Q: The target is a DUF3795 domain-containing protein from Lentisphaerota: MPINISPCGLVCSRCDAYRATQENSAEKLELVAADWRKRYHCDEIRAESIACDGCMTEGGRKCHHCEYSCPIRPCAISKGVKLCSECAEYPCAKLKEFYSFAPERSEAMKKMLDAIAEVEKKMHSAF

The starting nanobody, numbered sequentially, is: QVQLQESGGGLVQAGGSLRLSCAASGTTVSRHNMGWYRQAPGKQREWVAGILTNGRTNYADFVKGRFTISRDNAKNTVFLQMNSLKPEDTAVYYCNRIFPFGGFAYHPWGKGTQVTVSS

Predicted complex (target, then binder):
Amino acid sequence: MPINISPCGLVCSRCDAYRATQENSAEKLELVAADWRKRYHCDEIRAESIACDGCMTEGGRKCHHCEYSCPIRPCAISKGVKLCSECAEYPCAKLKEFYSFAPERSEAMKKMLDAIAEVEKKMHSAF
Amino acid sequence: QVQLQESGGGLVQAGGSLRLSCAASGTTVSRHNMGWYRQAPGKQREWVAGILTNGRTNYADFVKGRFTISRDNAKNTVFLQMNSLKPEDTAVYYCNRIFPFGGFAYHPWGKGTQVTVSS
């Protein structure tokens, strides 16, 4: 399965909902939905609401959060960046707020984007 | 069915204080990250403050120590204490559950509560 990384640094290719969707496994996707209902205490979560082809895939399915609530995806699209680390404003308050609600899960994402951003700064200053 | 009812808004002079309440039904506030958001006319809704299930709190940079989020689990209610209010705080304030990263739910918004800060 190809690596797929969202602008915020989430590795979509490691997400259970993304993987179940790419495998065309309705059974696995329902198991993910059931797990997430328990994990997030949210009985509203259904398999069809979490099916995902990656948030930056044009014309693809997106989980309900990415479609209606995520502030990062629309920003990345409007700025024409594939990763927030490519944005001149990185690190920004919008991304900091986004990470604050899952600090342990976002640590690896932030470390990756910080490393990429540092390389970008060094290349820019060499000009 | 999840319902969130915001209250406590009103008209206040700059420098004043208000305490907002978010009474929840159909869900248990202590089991979710909860947040306050605001929307001024012609602007997008923006996050103001959050409280995690473990009790940790965080705030948007513009709050600068003026607001405090809290919850009362027995009343199934989340609060926003707003001090040192400024005219730019004028907005409709909403509460909701917060589901980060791939976790997902329908996010019903309440009617909100109007906060108006006069200079």

All structures and binding effects here are computed, not measured.

Would the nanobody variant R56T/F104Y bind the target better or worse than the start?

A: Neither; it is predicted to bind about the same. Neither version docks reliably, so there are no contacts to compare, and the start stays.

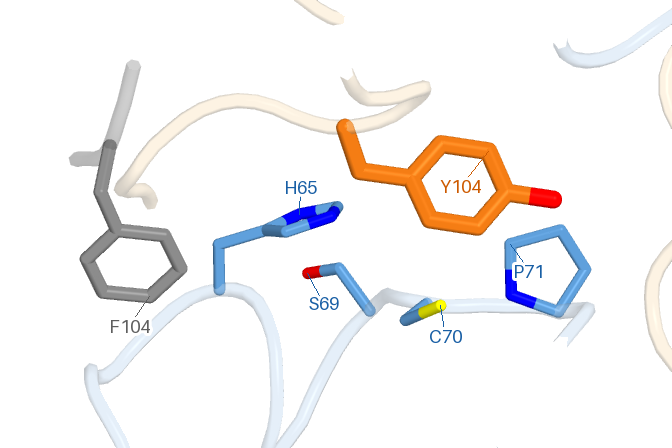
F104Y near target H65, S69 and C70, with the old binder overlaid on the new pose (old side chain gray, new orange, target blue). Throughout, dashed lines are the polar contacts of just the one model drawn; a bond that most other predictions lack is treated as absent in the text.

Q: Does L52F/F99H, in CDR2 and CDR3, show enhanced affinity over the start?

A: No, predicted affinity is diminished, so the start stays. There is still no dependable binding mode to explain why.

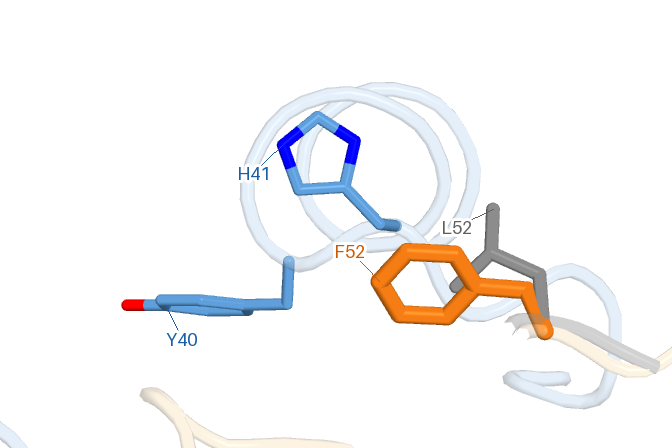
L52F near target Y40 and H41, with the old binder overlaid on the new pose.

Q: I98K/F101Q/F104G replaces three hydrophobic CDR3 residues with no established contacts. Would you keep it or drop it?

A: Keep it; predicted binding improves, and a defined interface appears. Binder K98 forms a salt bridge with target E97 and lies against target F101, while binder Q101 meets target F98. G104 skims target W36, S49, I50, H64 and H65. Charge pairing and reduced bulk may let the loop settle, though no single mutation can be credited.

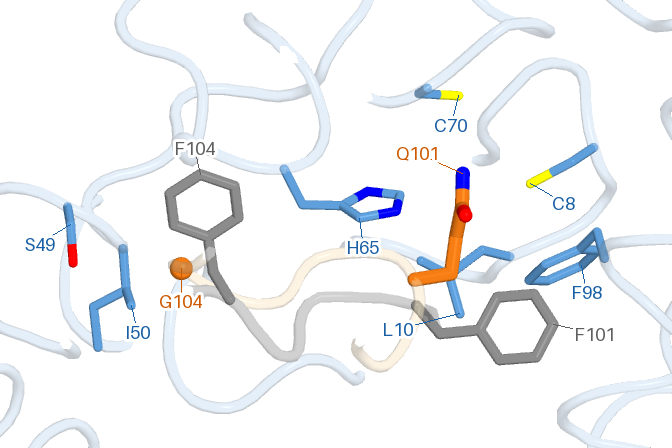
F101Q and F104G among target S49, I50, H65 and F98.

Q: On that design, binder G50 grazes target F101, and A105 grazes target C42, I45 and their neighbors. Does binding get worse or better with G50S/A105L?

A: Worse, most likely, by the prediction. S50 hydrogen-bonds to target S100 and L105 rests on target C42. However, binder W47 loses its packing with target F101, and binder N58 its hydrogen bond to the target's S100 backbone. The added bulk may displace these neighbors.

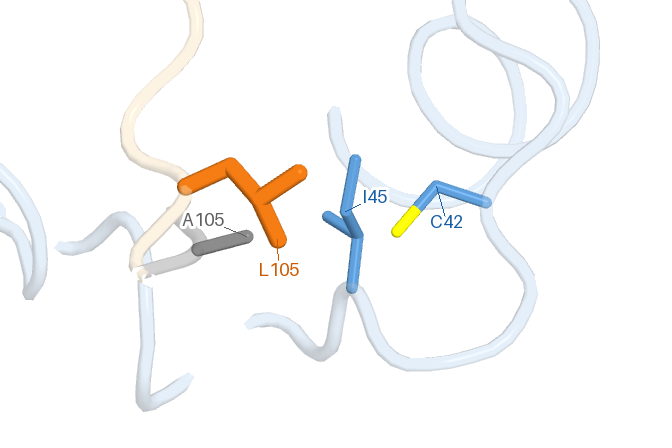
A105L beside target C42 and I45.

Q: Binder K98 pairs with target E97, and G102 brushes target W36 and H65. Would K98Y/G102D bind better or worse than the best design so far?

A: Far worse in the model, with no reliable placement. Tyrosine cannot keep the salt bridge, and aspartate adds charge where the loop had flexibility; either could be responsible.

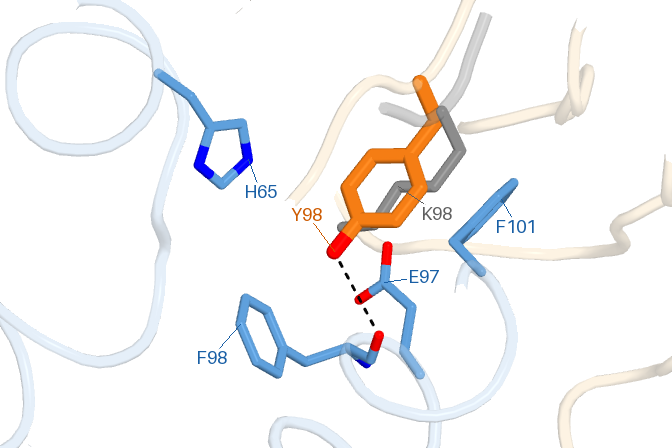
K98Y near target H65, E97, F98 and F101.

Q: Binder M34 lightly touches target F101, and R97 forms a salt bridge with target E44. Does M34F/R97L show enhanced affinity?

A: Yes, predicted affinity is enhanced, making this the best design so far. F34 still only grazes target F101 and L97 has no lasting contact, but binder A105 now sits against target I45. A gain despite the lost salt bridge suggests an indirect effect, perhaps on CDR3's shape.

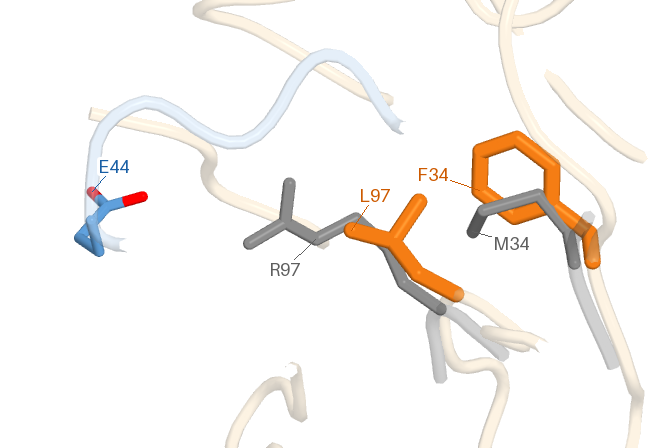
R97L and M34F with target E44.

Q: Binder G103 skims target W36 and I45, while Y106 lies against target H64 and Y68. Would you keep G103T/Y106R or drop it?

A: Drop it; modelled binding suffers. T103 presses against target W36 and Y40, but R106 holds only target Y68, and binder Q101 loses a hydrogen bond to target H65. The new packing apparently cannot offset those losses.

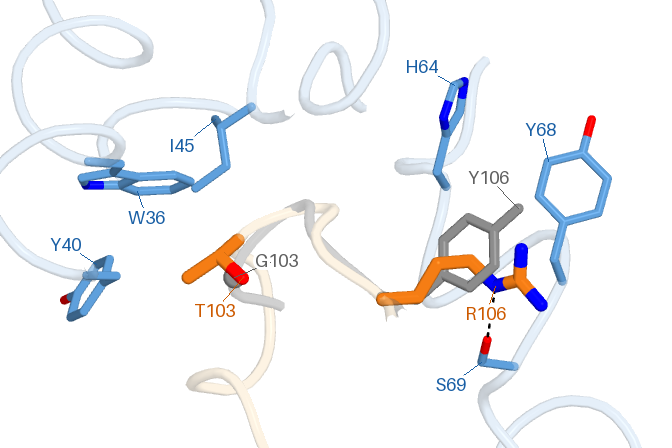
Y106R and G103T among target W36, Y40, H64 and Y68.

Q: Binder L52 contacts target F101 and P103, and N58 hydrogen-bonds to the target's S100 backbone. Does binding get worse or better with L52F/N58S?

A: Far worse is the prediction, and the candidate no longer docks convincingly. Phenylalanine may crowd leucine's spot, while serine may be too short for the hydrogen bond.

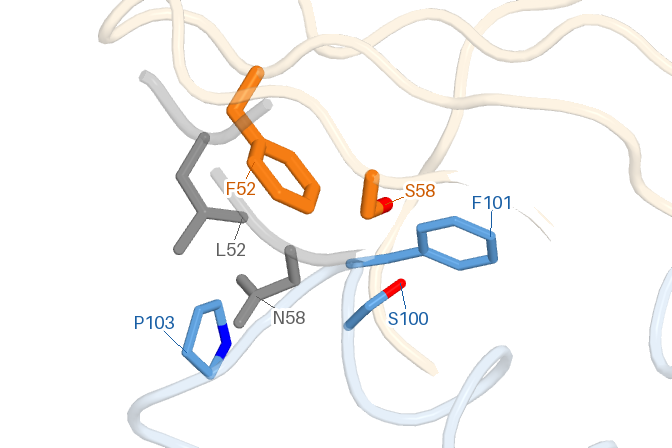
L52F and N58S beside target S100, F101 and P103.

Q: L52T/K98R/P100R changes that same leucine, the lysine paired with target E97, and a proline resting on target Y40. Would it bind better or worse?

A: Much worse, as computed, with no clear binding mode. Arginine preserves the charge at 98 but alters the geometry, threonine offers less hydrophobic surface, and losing proline may loosen CDR3. These effects cannot be separated.

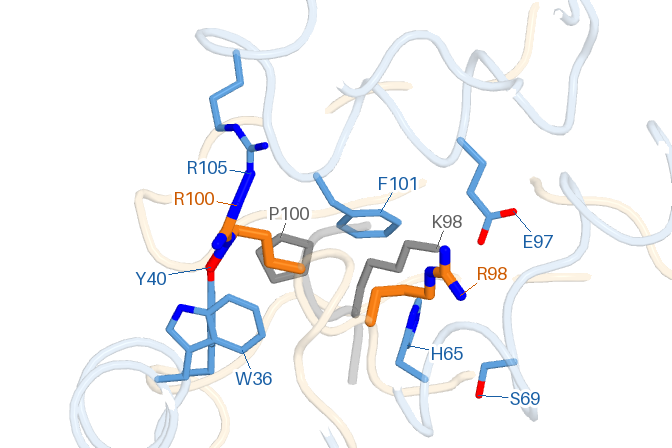
P100R and K98R near target Y40, E97, F101 and R105.

Q: Does K98R/G103V/Y106K enhance affinity? The old residues meet target E97 and F101, W36 and I45, and H64 and Y68, respectively.

A: No, predicted affinity is greatly diminished, and the placement becomes uncertain. Valine may constrain the loop and lysine lacks tyrosine's flat ring, though K98R could also contribute.

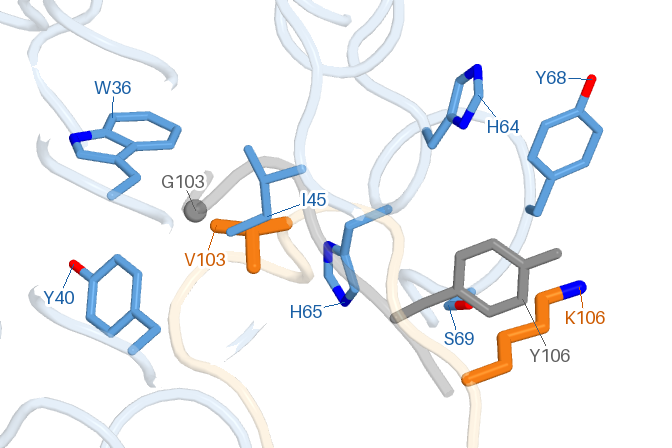
G103V and Y106K near target W36, I45, H64 and Y68.

Q: Binder H32 rests on target H41, K98 pairs with target E97, and A105 meets target I45. Would you keep H32S/K98Y/A105Q?

A: Drop it; expected binding suffers badly, and no trustworthy complex emerges. As in the earlier K98Y candidate, losing the charge pair is a plausible cause, but the other mutations also alter contact residues.

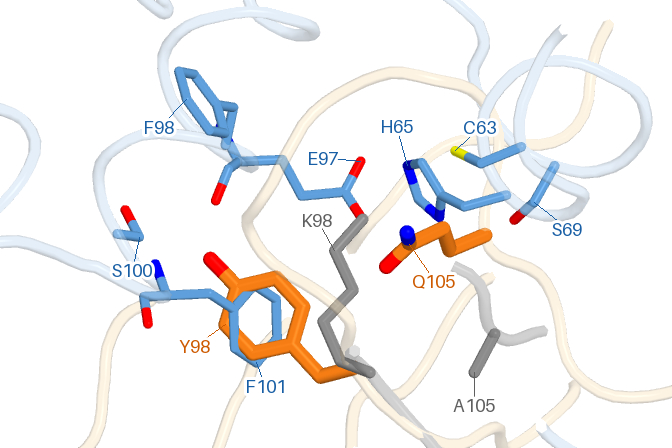
A105Q and K98Y overlaid on the earlier pose, near target H65, S69, E97 and F101.

Q: Binder R56 leans on target P103, and Y106 on target H64 and Y68. Does binding get worse or better with R56Y/Y106V?

A: Far worse, most likely, as the model finds no settled arrangement. Valine probably cannot span both target rings, although R56Y may share the blame.

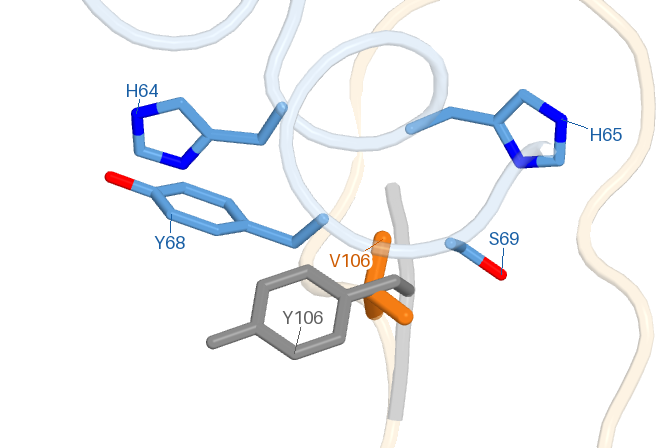
Y106V overlaid on the earlier pose, near target H64, H65 and Y68.

Q: Binder Q101 hydrogen-bonds to target H65 and contacts target C70 and F98. G104 brushes target W36, S49, I50 and C63 through H65. Would Q101G/G104F bind better or worse?

A: It is predicted to bind far worse, without docking reliably. Glycine removes glutamine's side-chain contacts, and the restored phenylalanine may not fit the enclosed space at 104.

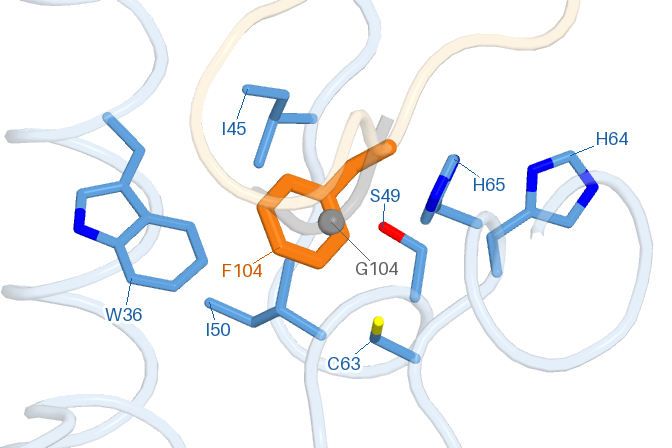
G104F among target W36, S49, I50, H64 and H65.

Q: Binder R31 lies against target H41, while G50 and I51 graze target F101. Does R31S/G50P/I51V show enhanced affinity?

A: No, computed affinity falls sharply, leaving no dependable pose. Proline may distort the strand entering CDR2, and serine may fall short of target H41.

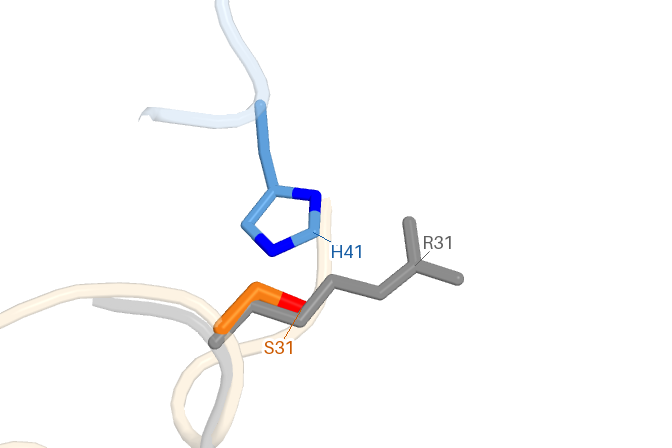
R31S overlaid on the earlier pose, beside target H41.

Q: Binder Y59 has no stable contact, Q101 bonds to target H65, and Y106 covers target H64 and Y68. Would you keep Y59F/Q101R/Y106F?

A: Drop it; predicted binding suffers, and the nanobody shifts. F59 grazes target K96, F106 disengages, and R101 meets target W36, Y40 and R105. Binder G102 gains a backbone hydrogen bond to target S49, but binder R31 and H32 leave target H41, and F99 leaves target C42. Repulsion between binder R101 and target R105 may contribute.

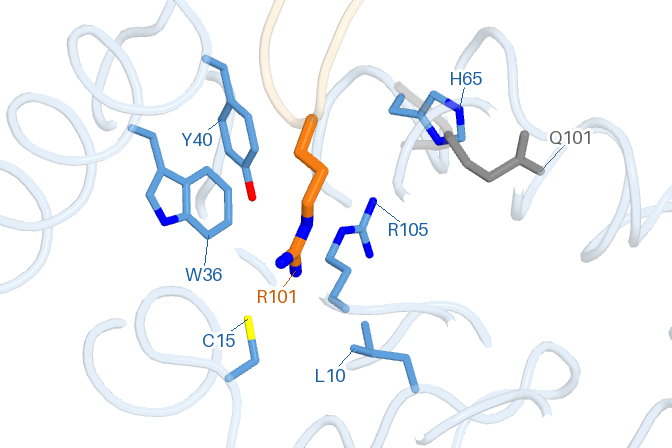
Q101R near target W36, Y40 and R105, with the old binder overlaid on the new pose.

Q: Binder R31 contacts target H41, and P100 contacts target Y40. Does binding get worse or better with R31Q/P100K?

A: Far worse, according to the prediction. Both new residues keep those partners, but binder Q101 loses its hydrogen bond to target H65. The contacts hardly explain so large a drop; proline may be needed to brace the loop.

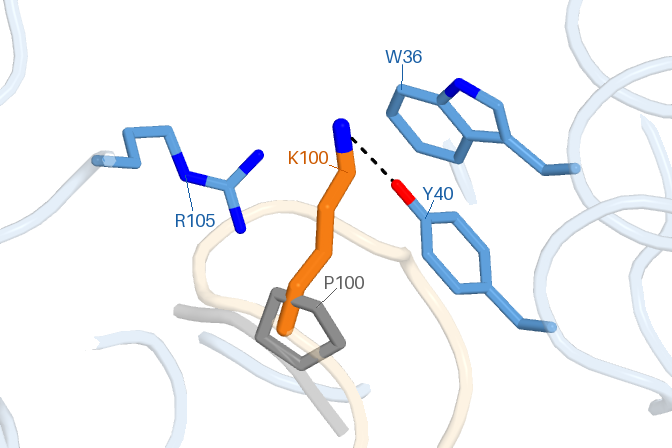
P100K near target W36, Y40 and R105.

Q: Binder F34 just brushes target F101, and T53 makes no lasting contact. Would F34M/T53N bind better or worse than the best design so far?

A: Better, in the model, so both mutations are kept. The restored M34 still only brushes target F101, and N53 has no steady partner. Elsewhere, binder Q101 gains packing with target C8, and A105 with target C42, suggesting an indirect adjustment of the loops.

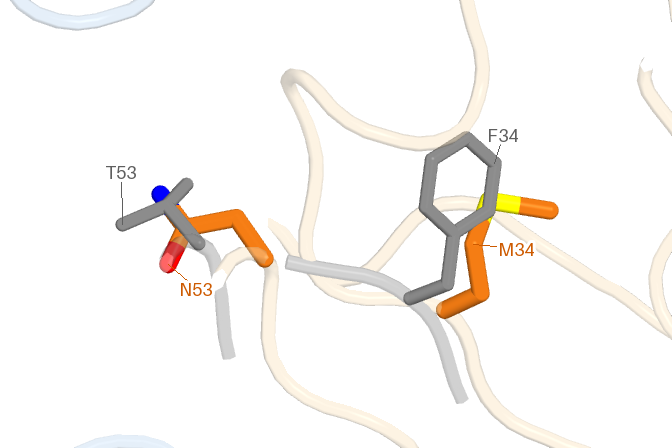
F34M and T53N, with no target residue close enough to draw.

Q: Which design is best overall?

A: The one carrying T53N/R97L/I98K/F101Q/F104G, predicted to bind far better than the start, with a confidently modelled interface: QVQLQESGGGLVQAGGSLRLSCAASGTTVSRHNMGWYRQAPGKQREWVAGILNNGRTNYADFVKGRFTISRDNAKNTVFLQMNSLKPEDTAVYYCNLKFPQGGGAYHPWGKGTQVTVSS

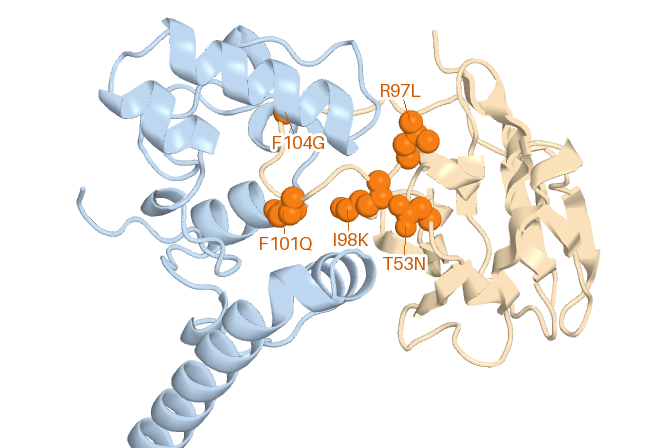
The final complex, with the target pale blue, the binder pale orange and side chains that differ from the start as orange spheres.

Q: What does this target want from a binder?

A: The predictions favor surrounding target F101 with binder N33, W47, L52 and K98. Complementary polar groups sit alongside: binder K98 and Y37 engage target E97, and binder D61 pairs with target K96. Binder R56 and N58 cover target P103 and S100, while binder R31 and H32 rest on target H41.

In CDR3, they favor F99 against target C42, rigid P100 against target Y40, and neutral Q101 against target C8, L10 and F98. Glycines at 102 through 104 follow, then small A105 beside target C42 and I45, and aromatic Y106 across target H64 and Y68.

They argue against replacing binder K98 or Y106, putting positive charge at 100 or 101, or enlarging G50 or the small residues at 102 through 105. Each warning rests on combined mutations, so individual contributions remain inferences.